User: The target is a DUF3253 domain-containing protein from Sphingobacterium: MPLCVSSIMKDDKIIASILSTAQARGDEKTFCPSEIARELFPADWRAHMQEIVEAAIALQKQGKVVITQKGEPVDIDHIKGPIRIKGI

The starting binder is an antibody Fv, its heavy (HC) and light (LC) chains each numbered sequentially: VH: QVQLVQSGAEVKKPGSSVKVSCKASGYDIFFHDTHWVRQAPGQGLEWIGYISLYFEEEEYNQKFKDKATITADESTNTAYMELSSLRSEDTAVYYCARVAEGTSYWGQGTLVTVSS VL: DIQMTQSPSTLSASVGDRVTITCSASSSVDDLHWYQQKPGKAPKLLIYTADKLASGVPARFSGSGSGTEFTLTISSLQPDDFATYYCHQFGDSSWTFGQGTKVEVK

Structure prediction before any mutation:
Amino acid sequence: MPLCVSSIMKDDKIIASILSTAQARGDEKTFCPSEIARELFPADWRAHMQEIVEAAIALQKQGKVVITQKGEPVDIDHIKGPIRIKGI
Amino acid sequence: QVQLVQSGAEVKKPGSSVKVSCKASGYDIFFHDTHWVRQAPGQGLEWIGYISLYFEEEEYNQKFKDKATITADESTNTAYMELSSLRSEDTAVYYCARVAEGTSYWGQGTLVTVSS
Amino acid sequence: DIQMTQSPSTLSASVGDRVTITCSASSSVDDLHWYQQKPGKAPKLLIYTADKLASGVPARFSGSGSGTEFTLTISSLQPDDFATYYCHQFGDSSWTFGQGTKVEVK
């Protein structure tokens, strides 16, 4: 059904944007999930933060990005406050 | 099955304070802003402010900056709004709210009555 | 801070009428929404992002506009539509409401 395909494409779009941004910035520059949210969902970007943070967590578990908070590794099971993402 | 359930109605004397609770279910308030809105009898909607736990932010309408304090407790998934130095003009229904794409979720409202 | 002005403040109409309510913003807004509120109830979202119909809202409701001028239209007023309507914007986290438009029985 088209609705199932649309849901899968939305998740793929978030993942692709995170990975593309990580590639463009390299392994020494970080970026915020909010940059991805504003790019993909400009009208109501704050409402999509959970989806983007969760995608970043999944990508770290796959070894494709690193999540930090104030420059330090973060406990991805107990995030407190905003995170940053970078490439490998 | 997103739901916001607020604490019950309050009757308060001028000069006192009140703390209204807003318990969320069906989602994690850590990732979603909680807004507070009031409506005086026969009047329109006034935005008071919001809290974001993820961004560690609170913002207030300038009118309410010295009146309201918005907090939240992630462990109980509950947001709070405290009103200080209550006056008769603060008599209103107070709502908590969250907006998602294509929908909005509102608490049932809490009537705060300020009278002698 | 953005100010939102609705017109008219009160509108008398009959069932079947086409109803138009306008909302003017003091500066350009990207995220304009329309709410319906009945006495004793919380507001209900009707239109989001100027022209998108919220879930479960009848097709007789529509929205249009961009920039600073926005319109809510009810194509054929029904008995359930007598209520107060608010335009609402939220930019980078702050919210502003119009003063409201009461639609009442003629």

All structures and effects come from comparing computed predictions, not from measurement.

Does the HC F31M/F55V mutant enhance binding?

Advisor: No, predicted binding falls sharply. Originally, HC F31 rests against target Q50 and V53, and HC F55 against target W45, R46 and M49. The mutant cannot be placed reliably, and neither edit can be blamed individually.

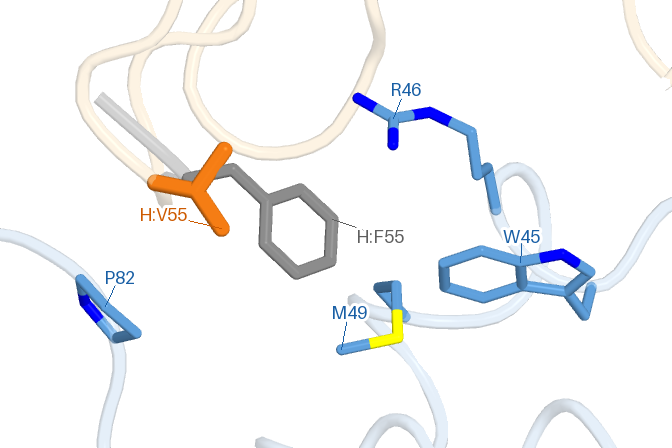
HC F55V is overlaid on the earlier pose beside target W45, R46 and M49, with the old side chain gray, the new one orange and target residues blue. These views use one predicted model apiece and draw its polar contacts as dashes; the text counts only contacts that most of the models share.

User: Is HC F31W likely to gain or lose affinity?

Advisor: It is predicted to gain affinity, and becomes the reference for further edits. Tryptophan keeps the contacts with target Q50 and V53 and adds M49. Its larger ring probably buries more of this helix's nonpolar surface.

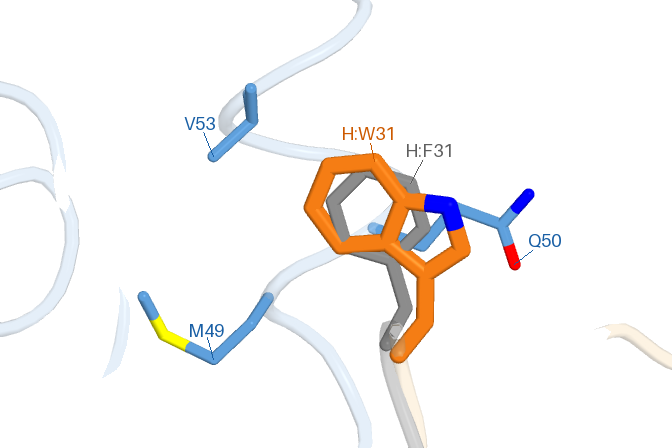
HC F31W is shown with target M49, Q50 and V53.

User: Does HC A100S/E101N tighten or loosen the complex?

Advisor: Neither; the modelled complex is about as tight, so the reference stays. Either residue at HC 100 only grazes target D44 and A47. HC N101 keeps the backbone hydrogen bond to target D44 and removes a like-charge pairing, without evident benefit.

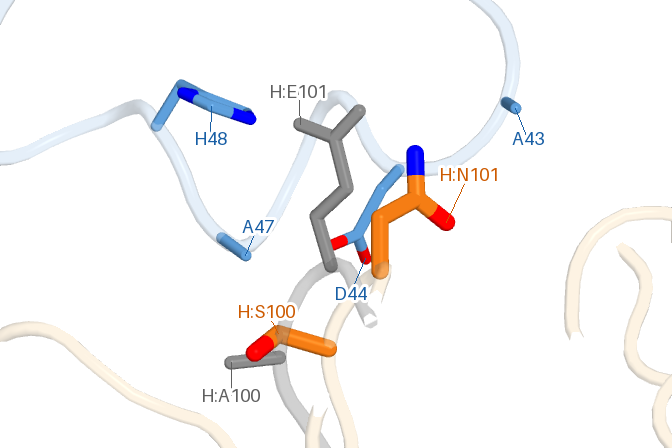
HC A100S and E101N are shown with target A43, D44, A47 and H48.

User: Imagine changing the reference only by HC W31G. How does its affinity compare?

Advisor: Predicted affinity is far lower. Glycine has no side chain to cover target M49, Q50 and V53, which may be why no dependable binding arrangement emerges.

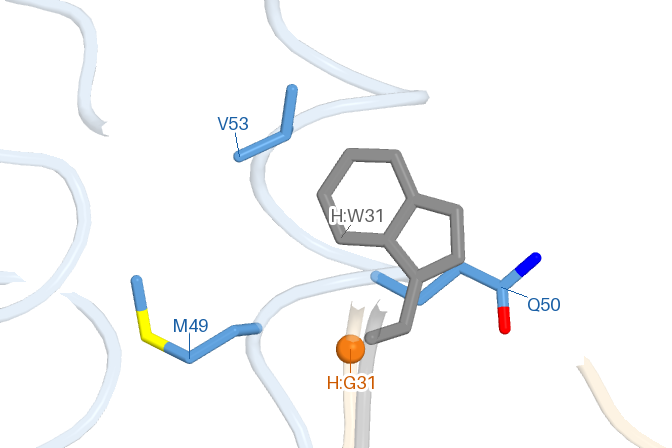
HC W31G is overlaid on the earlier pose beside target M49, Q50 and V53.

User: Does HC W31K do anything to binding at all?

Advisor: Yes, it greatly weakens predicted binding, again leaving the pose uncertain. Lysine is long but flexible and charged, probably a poor substitute for a flat ring against target M49 and V53.

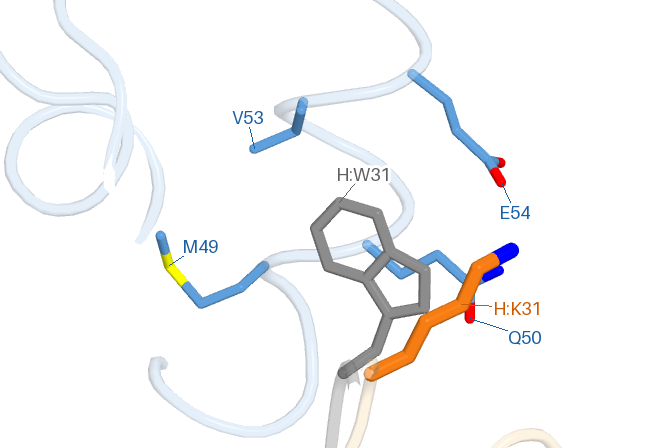
HC W31K is overlaid on the earlier pose beside target M49, Q50, V53 and E54.

User: Is HC F30L/S52G/Y54W with LC T49S beneficial, detrimental or neutral?

Advisor: Strongly detrimental, by prediction. In the reference, HC F30 lies against target I79 and K80, while HC Y54 spans target M49, V53, G81 and P82 and hydrogen-bonds to the I83 backbone. HC S52 and LC T49 make little or no contact. The aromatic replacements are plausible culprits, but with four edits and no reliable pose, the cause stays open.

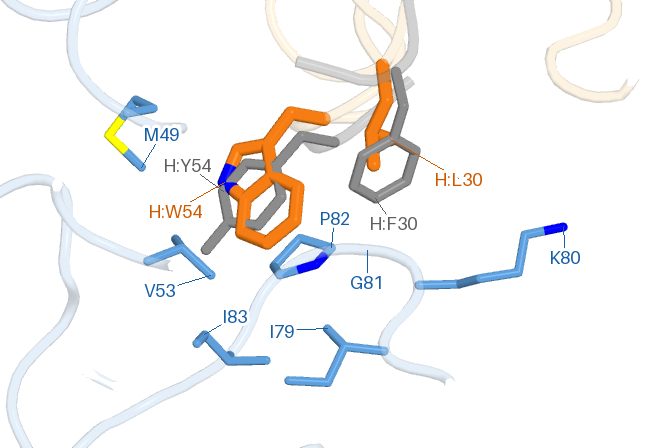
HC Y54W and F30L are shown with target M49, V53 and I79 through I83.

User: Does HC Y54I enhance binding?

Advisor: No, it is predicted to reduce binding severely. Isoleucine keeps only target M49, losing V53, G81, P82 and the hydrogen bond to I83. Tyrosine's ring and hydroxyl appear to bridge the target's helix and loop, which a shorter, purely nonpolar side chain cannot do.

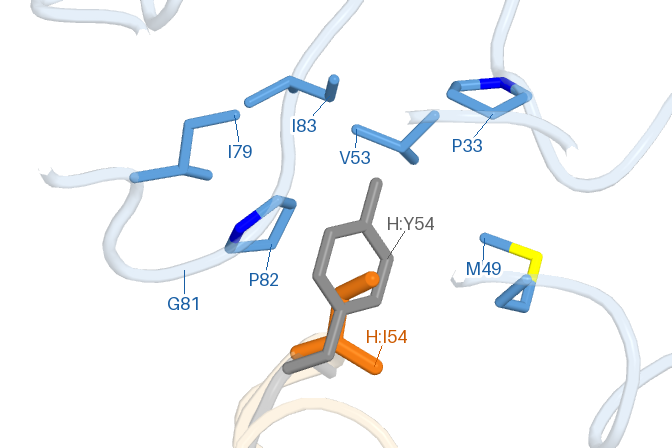
HC Y54I is shown with target M49, V53, G81, P82 and I83.

User: Is LC D92S likely to gain or lose affinity?

Advisor: Likely neither; predicted affinity holds, and the edit is not kept. Serine gives up a salt bridge to target R38 and a hydrogen bond to W45. These may contribute little overall, since polar contacts compete with water.

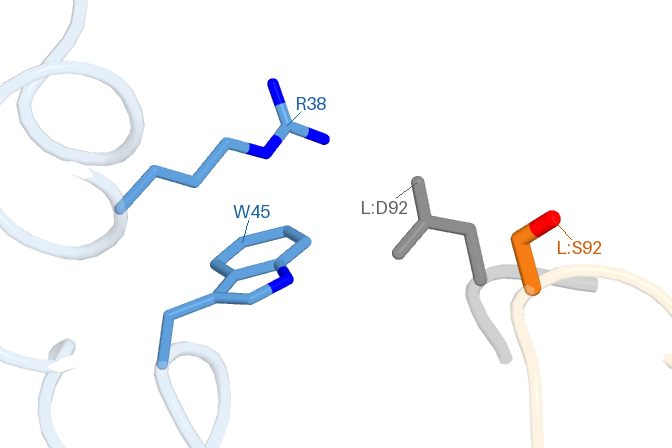
LC D92S is shown with target R38 and W45.

User: Does HC H32Y with LC D31Y tighten or loosen the complex?

Advisor: It tightens the modelled complex and becomes the reference. HC H32 only skims target A47 and Q50, whereas tyrosine settles against A47. LC Y31 likewise firms up a marginal contact with target A43, and HC A100 now presses on target D44. The rings probably cover the small alanines better, though neither edit earns separate credit.

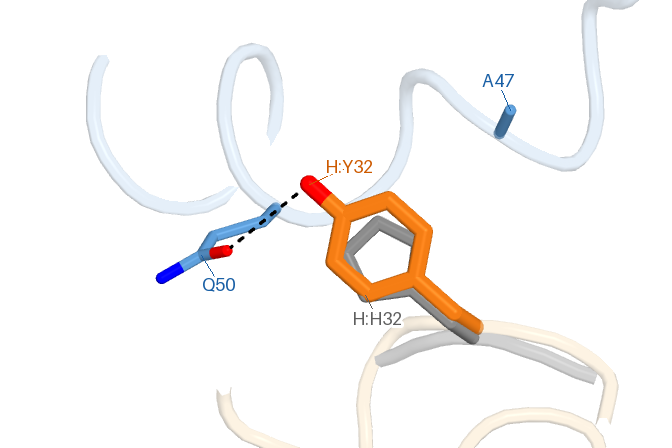
HC H32Y is shown with target A47 and Q50.

User: Suppose the reference changes only by HC F30L/Y54V. How does its affinity compare?

Advisor: Computed affinity is much lower. HC L30 loses target K80 and hardly reaches I79. HC V54 retains only target M49, and HC A100 eases off target D44. Together, the smaller side chains seem to release the target's loop from I79 to I83.

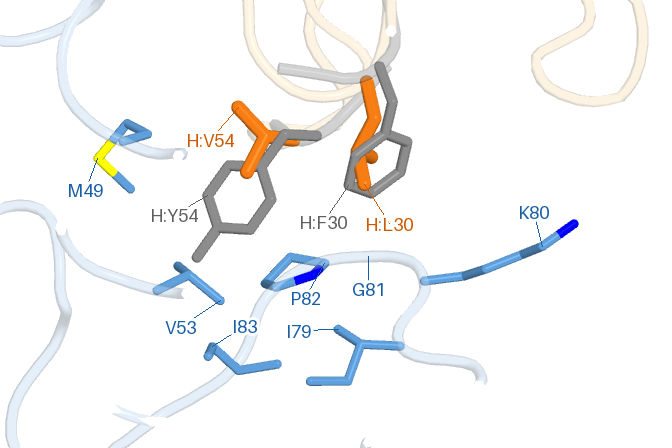
HC Y54V and F30L are shown with target M49, V53 and I79 through I83.

User: Does HC E101N alone do anything to binding?

Advisor: Not really; it is predicted to be neutral and is not kept. The contact and backbone hydrogen bond with target D44 persist. Neither removing the like charge nor gaining a hydrogen bond from HC Y50 to target R46 brings a clear advantage.

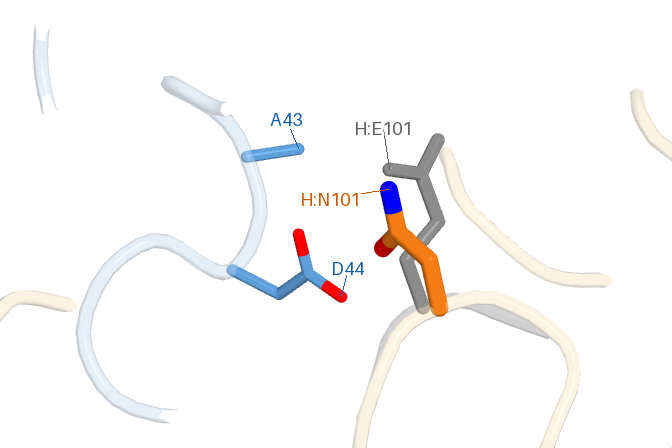
HC E101N is shown with target A43 and D44.

User: Choose a label for HC F30Y/Y50A/Y54I/A100L: beneficial, detrimental or neutral.

Advisor: Highly detrimental in the prediction. HC Y30 adds a hydrogen bond to the target's G81 backbone, and HC L100 trades target D44 for A47. However, HC I54 holds only target M49, and target R46 loses its contacts with HC 50, F55 and E57, despite a new bond with LC D92. HC Y54I is damaging alone, so it probably contributes.

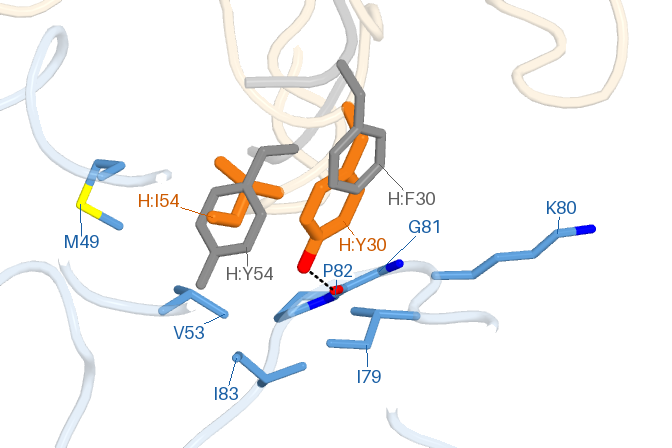
HC Y54I and F30Y are shown with target M49, V53 and I79 through I83.

User: Does HC F30N/D33N enhance binding?

Advisor: No, modelled binding drops steeply. HC N30 lets go of target I79 and K80, HC N33 loses the salt bridge to target R46, and HC A100 slips from target D44. Lost nonpolar contact, lost charge pairing or both could be responsible.

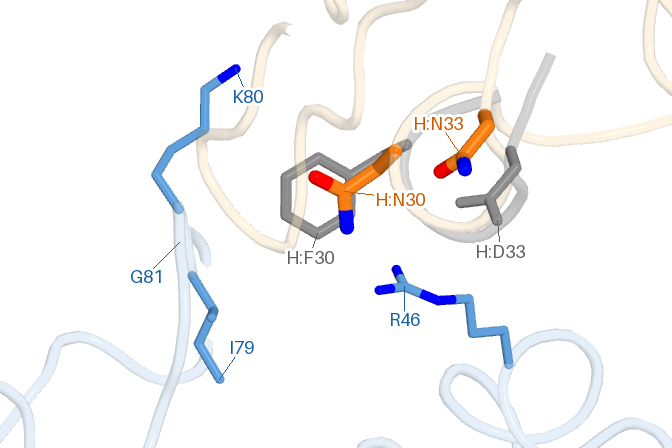
HC F30N and D33N are shown with target R46, I79, K80 and G81.

User: Is HC E101Q likely to gain or lose affinity?

Advisor: Affinity is expected to hold, so the reference stays. Like asparagine, glutamine removes the charge while keeping the contact and backbone hydrogen bond with target D44. Charge here seems to matter little.

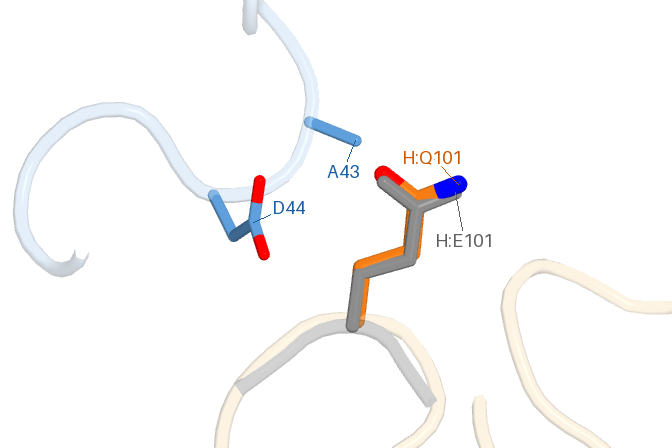
HC E101Q is shown with target A43 and D44.

User: Does LC S93T tighten or loosen the complex?

Advisor: Neither; modelled binding is essentially unchanged, and the edit is dropped. Neither side chain makes lasting contact with the target in this design.

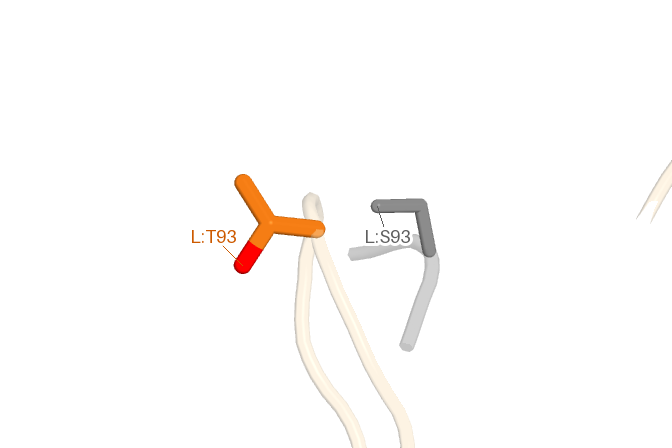
LC S93T is shown with no target residue close enough to draw.

User: Imagine only HC S52V is added. How does affinity compare?

Advisor: Predicted affinity is lower than the reference's. Both residues merely brush target R46, and the mutant even gains contacts from HC Y54 to target I79 and from LC Y31 to target P42. The contacts do not explain the loss.

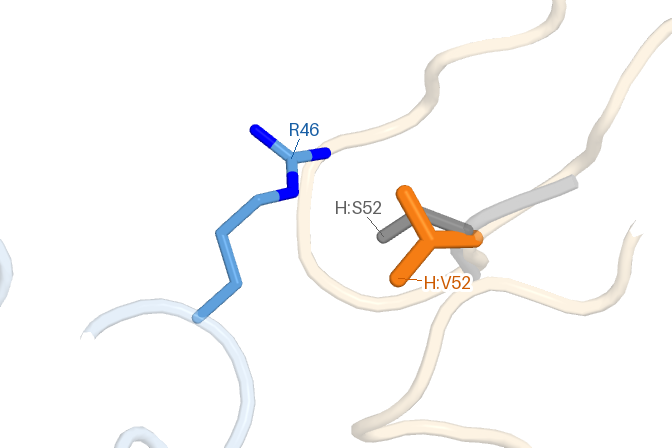
HC S52V is shown with target R46.

User: Does HC D33S/S52H/F55L/E58T do anything to binding?

Advisor: Yes, it strengthens predicted binding and becomes the reference. HC S33 gives up the salt bridge to target R46, but HC H52 hydrogen-bonds to that residue's backbone and nestles against R46 and M49. HC L55 keeps target W45, R46 and M49, while HC 58 stays out of contact. Elsewhere, HC W31 and Y54 reach target I79, HC Y50 hydrogen-bonds to target R46, and HC E56 loses target G81. A closer fit around target R46 may offset the lost salt bridge, but no edit is isolated.

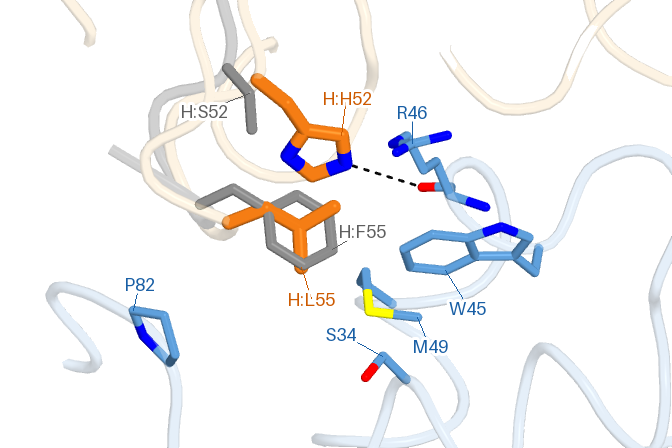
HC F55L and S52H are shown with target S34, W45, R46, M49 and P82.

User: Which design is best overall?

Advisor: This last reference, which is predicted to bind far better than the start. It carries HC F31W, H32Y, D33S, S52H, F55L and E58T, plus LC D31Y: VH: QVQLVQSGAEVKKPGSSVKVSCKASGYDIFWYSTHWVRQAPGQGLEWIGYIHLYLEETEYNQKFKDKATITADESTNTAYMELSSLRSEDTAVYYCARVAEGTSYWGQGTLVTVSS VL: DIQMTQSPSTLSASVGDRVTITCSASSSVDYLHWYQQKPGKAPKLLIYTADKLASGVPARFSGSGSGTEFTLTISSLQPDDFATYYCHQFGDSSWTFGQGTKVEVK

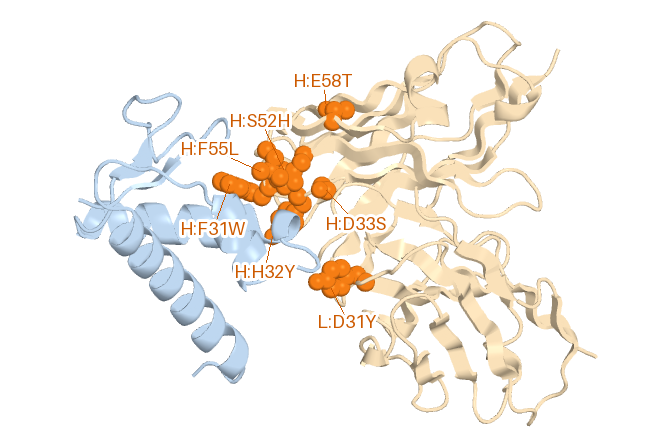
The final complex shows the target in pale blue and the binder in pale orange, with side chains that differ from the start as orange spheres.

User: What does this target want from a binder?

Advisor: The predictions favor aromatic side chains across the target's helix at M49 to V53 and its loop at I79 to I83. Single edits support tryptophan at HC 31 and tyrosine at HC 54 most clearly. Combined edits suggest keeping phenylalanine at HC 30 and placing tyrosines at HC 32 and LC 31, over target A47 and A43.

Around target R46, the favored design combines hydrogen bonds from HC Y50 and H52, a nonpolar HC L55 and an acidic HC E57. In that setting, HC 33 needs no charge.

The predictions argue against glycine or lysine at HC 31, short branched residues at HC 54 and valine at HC 52. Removing the charge at HC 101 or LC 92 makes little predicted difference.